Shaping a nanobody against an Enterococcus faecalis transcriptional regulator

An arginine projects from a helix of our target, a transcriptional regulator from Enterococcus faecalis, offering a charged tip to pair with and a long stem to lean against. All structures and outcomes here come from computation, not experiment.

Target sequence: MSVLILPTIRTNNFIDKEHLRKIKHLWEINTLKIETQFSKGGSIVCIYHSYQKDFKSDYSMTICEEELLDKYFDKSNYWWKTYEVEQENQLGLVETWLKIWMEEEQKIIRRVYDFDYAVYHSNGQIEIRIATVK

Starting nanobody: QVQLVESGGGLVQAGGSLRLSCAASRSMASLQLVGWYRQAPGKQRELVADISNDGSALYADSVKGRFTIARDNAKNTAYLQMNSLKPEDTAVYYCNAFRMDSLPHDLWGQGTQVTVSS

Both chains are numbered sequentially, without an antibody scheme. That arginine, target R21, starts in a salt bridge with binder D50, while binder L33 lies across target L20, R21 and K24. Each round makes substitutions in the parent sequence, meaning the best nanobody so far.

How do N53L+L103F affect the thermodynamic favourability of binding?

Result: It is predicted to be about the same, so the parent stays. Binder position 53 gives up only a glancing touch on target L20, and phenylalanine at 103 meets the same target aromatics as leucine: W27, F38 and Y120. Nearby contacts rearrange without net benefit.

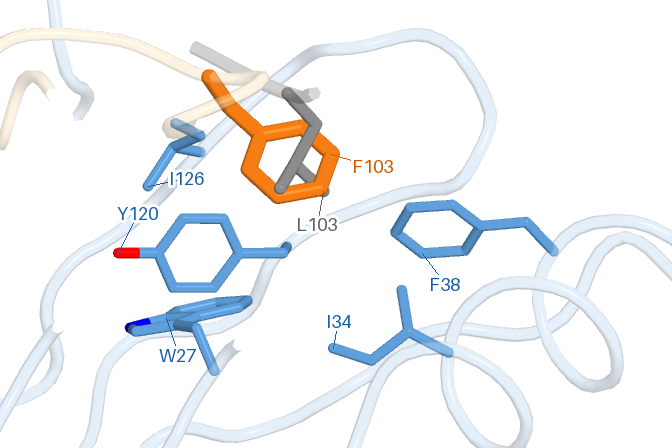
L103F is shown with the old side chain gray, the new one orange and target residues, including W27, F38 and Y120, blue. Each close-up shows one of several predicted models, with close polar atoms joined by dashes; the text counts only contacts that most of the models share.

Does S52Y+F98Y weaken binding?

Result: Yes, greatly, by prediction. In the parent, binder S52 grazes target L20 and R21, and binder F98 rests on target I23 and K24. The variant cannot be placed reliably, so crowding by either tyrosine is only a guess.

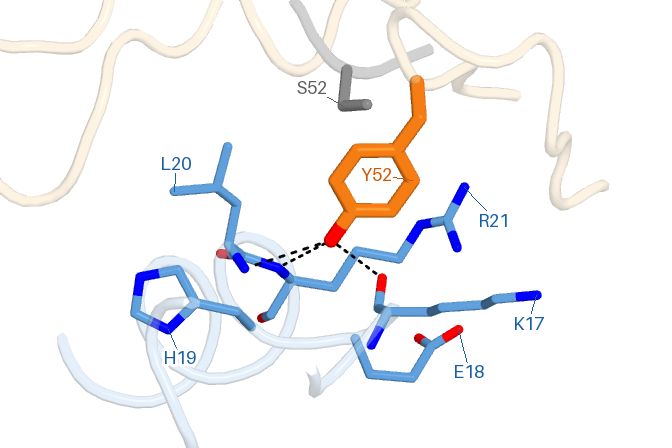
S52Y is shown with target residues K17 through R21.

Does the L33R+I51V variant retain less affinity than the parent sequence?

Result: Yes, it is predicted to retain far less, and its position on the target is uncertain. Binder I51 hardly reaches the target, but L33 lies against target R21 and K24, which could plausibly repel an arginine. Neither substitution is tested alone.

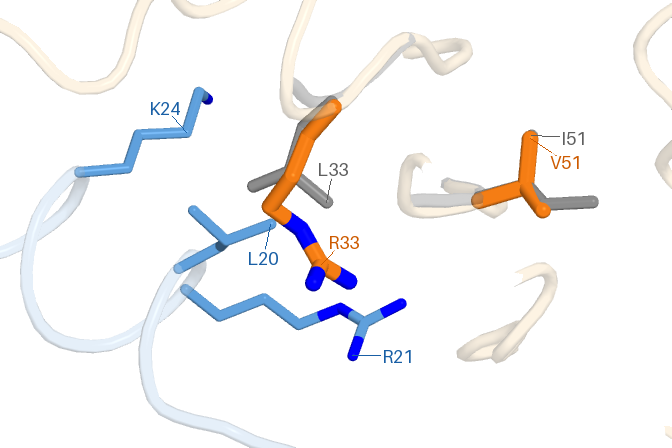
L33R+I51V is laid onto the parent's pose beside target L20, R21 and K24.

What does M100I+L103F do to the favourability of binding?

Result: It is essentially unaffected in the model, and the parent stays. Binder I100 gains contact with target I23, and F103 keeps the aromatic neighbours leucine had. Binder D101 meanwhile gains target V94 but loses Q90 and L93, perhaps cancelling any benefit.

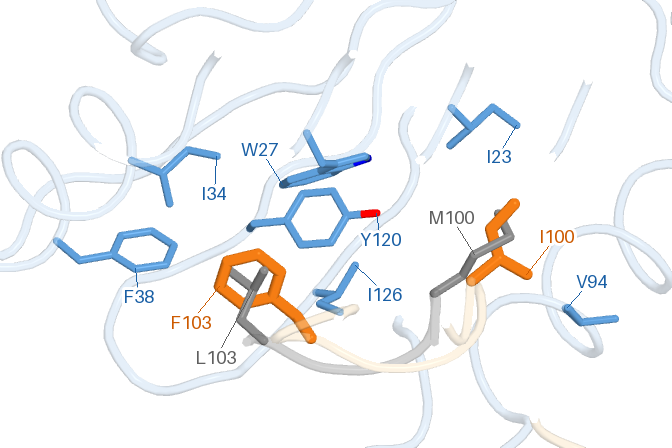
M100I+L103F is shown with target residues including I23, W27, F38 and Y120.

Is binding weakened by S30T+F98W+D101N+L103P?

Result: No, it is predicted to strengthen, and this becomes the parent sequence. Binder T30 stays on target Q90 and L91, and W98 sets a broader ring on target I23 and K24. Binder N101 trades the aspartate's packing for hydrogen bonding to the backbone of target G92 as well as L93.

Binder P103 keeps target F38 and Y120 but leaves W27, and binder R99 gains a hydrogen bond to target Q90. A neutral amide may suit the target loop's backbone, though no single substitution can claim the gain.

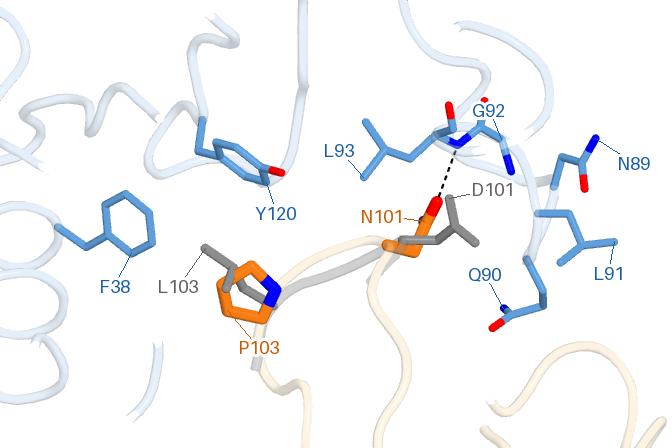
D101N+L103P is shown with target F38, Y120 and N89 through L93.

How does the favourability of binding respond to S56K+N101I?

Result: It goes down sharply in the prediction. Binder I101 touches target Q90, but its hydrocarbon side chain cannot keep the hydrogen bonds to target G92 and L93. Binder K56 retains its backbone bond to target R21 while losing the serine's other bonds to R21 and K17. Either polar loss may matter.

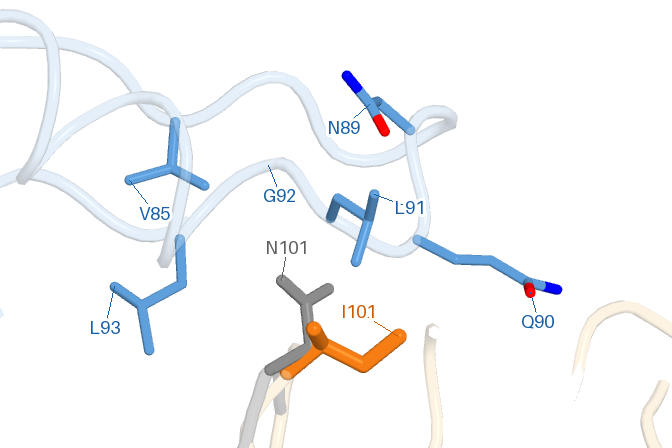
N101I is shown with target V85 and N89 through L93.

Does L58A+P104S weaken binding?

Result: No, it strengthens predicted binding, and both substitutions carry forward. Alanine at binder position 58 still touches target R21, while serine at 104 brushes target W27 and I34, where proline had no lasting contact. These small shifts do not clearly explain the gain.

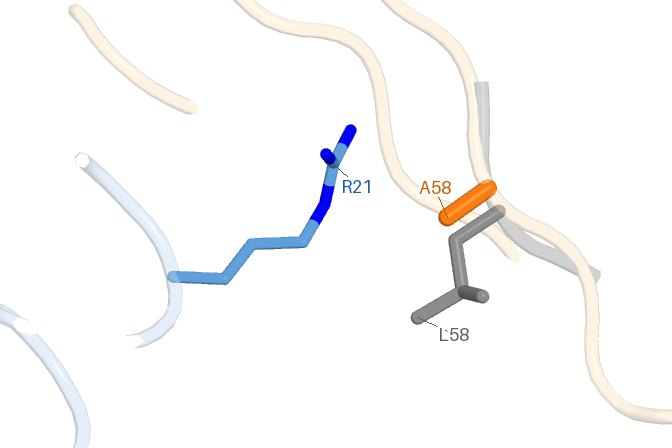
L58A is shown beside target R21.

Does the N53S+M100L variant hold less affinity than its parent?

Result: No, it is predicted to hold more, and it becomes the parent sequence. Binder position 53 remains at the fringe of target L20. Position 100 moves from target L93 to L20 and I23, suggesting that leucine fits this hydrophobic helix face, though its effect is not isolated.

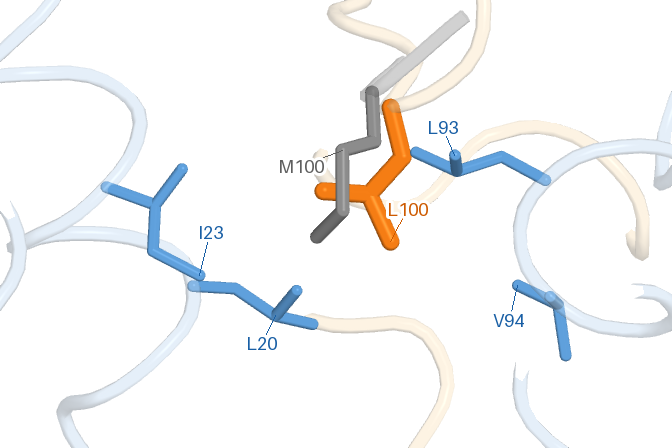
M100L is shown with target L20, I23, L93 and V94.

How is the favourability of binding affected by L33F+D50N?

Result: It is predicted to fall steeply, with no dependable bound arrangement. Asparagine lacks the charge that binder D50 pairs with target R21, and phenylalanine may be too bulky for the leucine's place against target L20, R21 and K24. Either could be responsible.

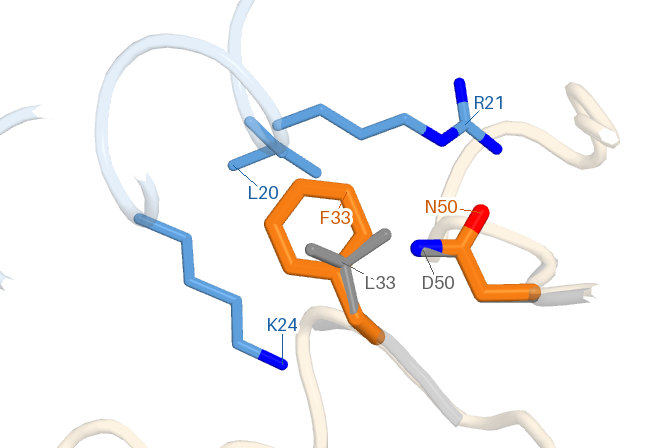
L33F+D50N is laid onto the parent's pose beside target L20, R21 and K24.

Does W98E+R99N loosen binding?

Result: Yes, severely in the model, which leaves the variant's placement unresolved. Binder R99 only skims target Q90 in the parent, whereas W98 covers target I23 and K24. Exchanging that broad ring for a small charged group is the likelier cause.

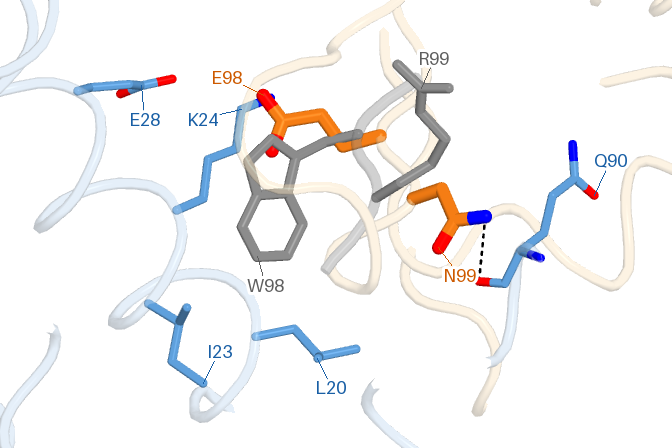
W98E+R99N is shown with target residues including I23, K24 and Q90.

Is the Q32I+S104Q variant left with less affinity than the parent sequence?

Result: Yes, its predicted affinity is far lower. Binder I32 still meets target L20, but Q104 loses the contact that serine by now makes with target W27. Elsewhere, binder L100 leaves target L20 and I23, and binder S56 loses its bond to target K17. Although binder P103 gains target F38, the disturbance seems to spread.

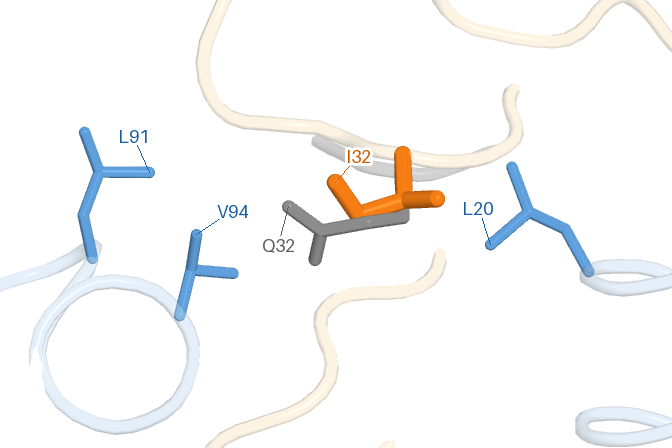
Q32I is shown with target L20, L91 and V94.

What happens to the favourability of binding with L33G+D50P+I51N+W98F?

Result: It drops greatly by computation, and no trustworthy complex emerges. Glycine removes the side chain spanning target L20, R21 and K24, proline removes the charge facing R21, and phenylalanine shrinks the ring over target I23. With binder position 51 also turning polar, the causes cannot be separated.

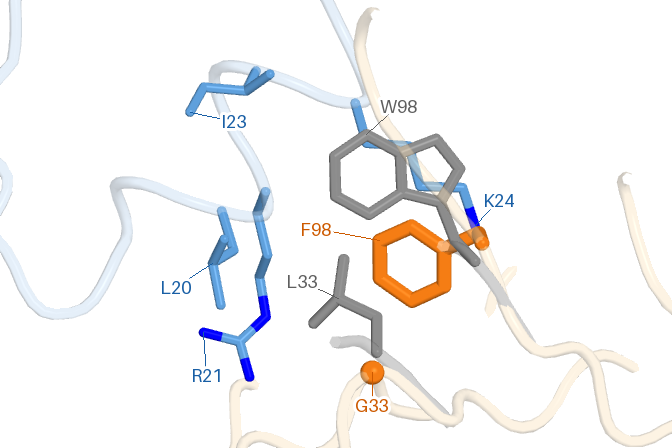
L33G+W98F is laid onto the parent's pose beside target L20, R21, I23 and K24.

Does D50I+D54Q weaken binding?

Result: Yes, the predicted loss is large, and the variant's contacts cannot be read reliably. Binder D54 scarcely reaches target H19, so suspicion falls on position 50, where isoleucine cannot form the salt bridge to target R21.

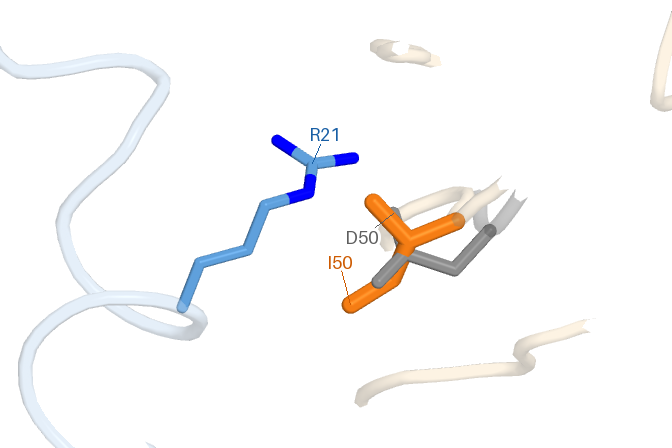
D50I is laid onto the parent's pose beside target R21.

Does the A29S+S104A variant retain less affinity than its parent?

Result: No, it is expected to retain about the same, and the parent stays. Binder position 29 remains marginal to target L91. Alanine at 104 rests on target W27 as serine does, suggesting that the hydroxyl is dispensable.

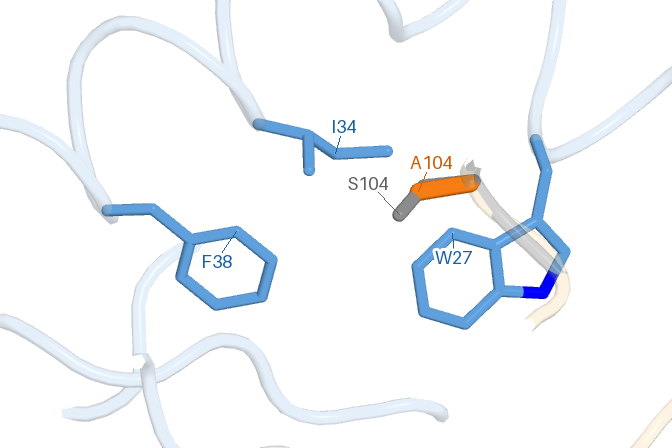
S104A is shown with target W27, I34 and F38.

How does S104T+D106Y affect the favourability of binding?

Result: It is computed to change little, so neither substitution is kept. Binder T104 reaches target I34 as well as W27. Binder D106 pairs with target K24 but sits near the like charge of target E28, whereas tyrosine lies against both. Losing an attraction and a repulsion together may even out.

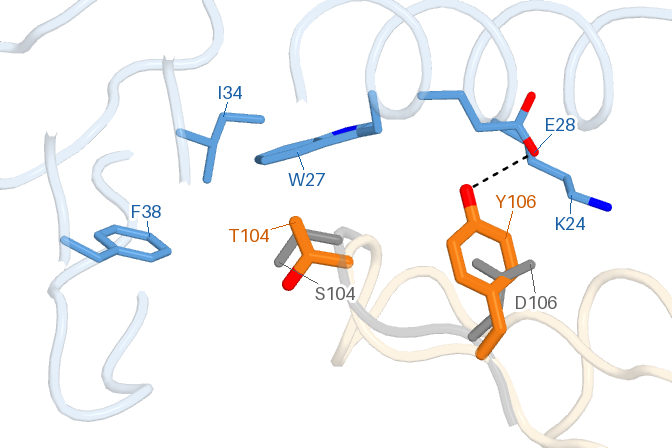
S104T+D106Y is shown with target residues including K24, W27, E28 and I34.

Is binding weakened by S52T+G55L+S56N+A58G?

Result: No, predicted binding looks unaffected, and the parent stays. Binder T52 settles against target L20, position 55 stays clear of the target, and binder G58 nearly loses target R21. Binder N56 keeps the hydrogen bonds to R21, while touching target K17 instead of bonding to its backbone. Small gains and losses may balance.

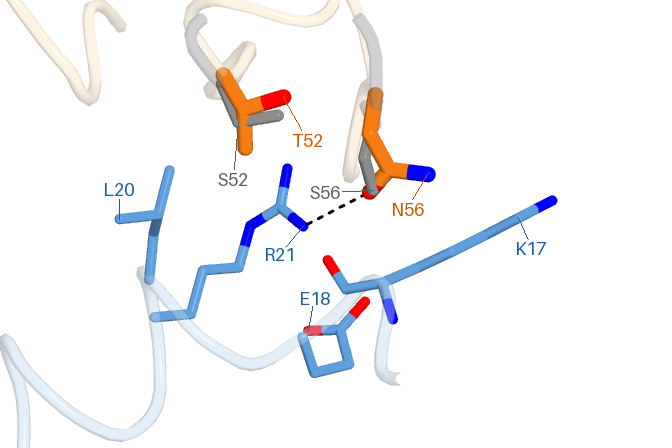
S52T+S56N is shown with target K17, E18, L20 and R21.

The best design overall carries S30T+N53S+L58A+F98W+M100L+D101N+L103P+P104S. It is predicted to bind far better than the start, with a confidently modelled interface.

Final nanobody: QVQLVESGGGLVQAGGSLRLSCAASRSMATLQLVGWYRQAPGKQRELVADISSDGSAAYADSVKGRFTIARDNAKNTAYLQMNSLKPEDTAVYYCNAWRLNSPSHDLWGQGTQVTVSS

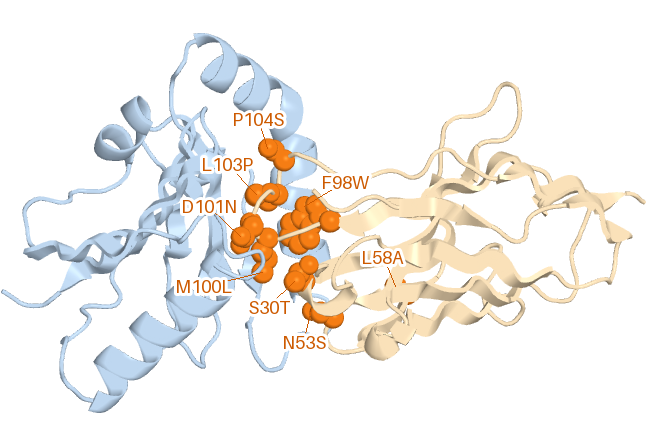
The whole final complex is shown with the target pale blue, the binder pale orange and side chains that differ from the start as orange spheres.

What, then, does this target want? Around target L20, R21 and K24, the predictions favour leucine at binder position 33, aspartate at 50 to pair with the arginine, and a small hydrogen-bonding side chain at 56. Alanine suffices at 58. Binder Y37 and N96 hydrogen bond to target K24, though neither is varied.

In the binder's CDR3 loop, they favour tryptophan at 98 and leucine at 100 against the helix around target I23, and asparagine at 101 for the backbone around target Q90 and L93. Proline at binder 103 and a small residue at 104 suit the aromatic patch at target W27 and Y120.

The predictions disfavour variants that remove the charge at binder 50, replace the leucine at 33, or put glutamate at 98, isoleucine at 101, glutamine at 104 or tyrosines at 52 and 98. Because every round combines substitutions, each single-position preference remains an inference.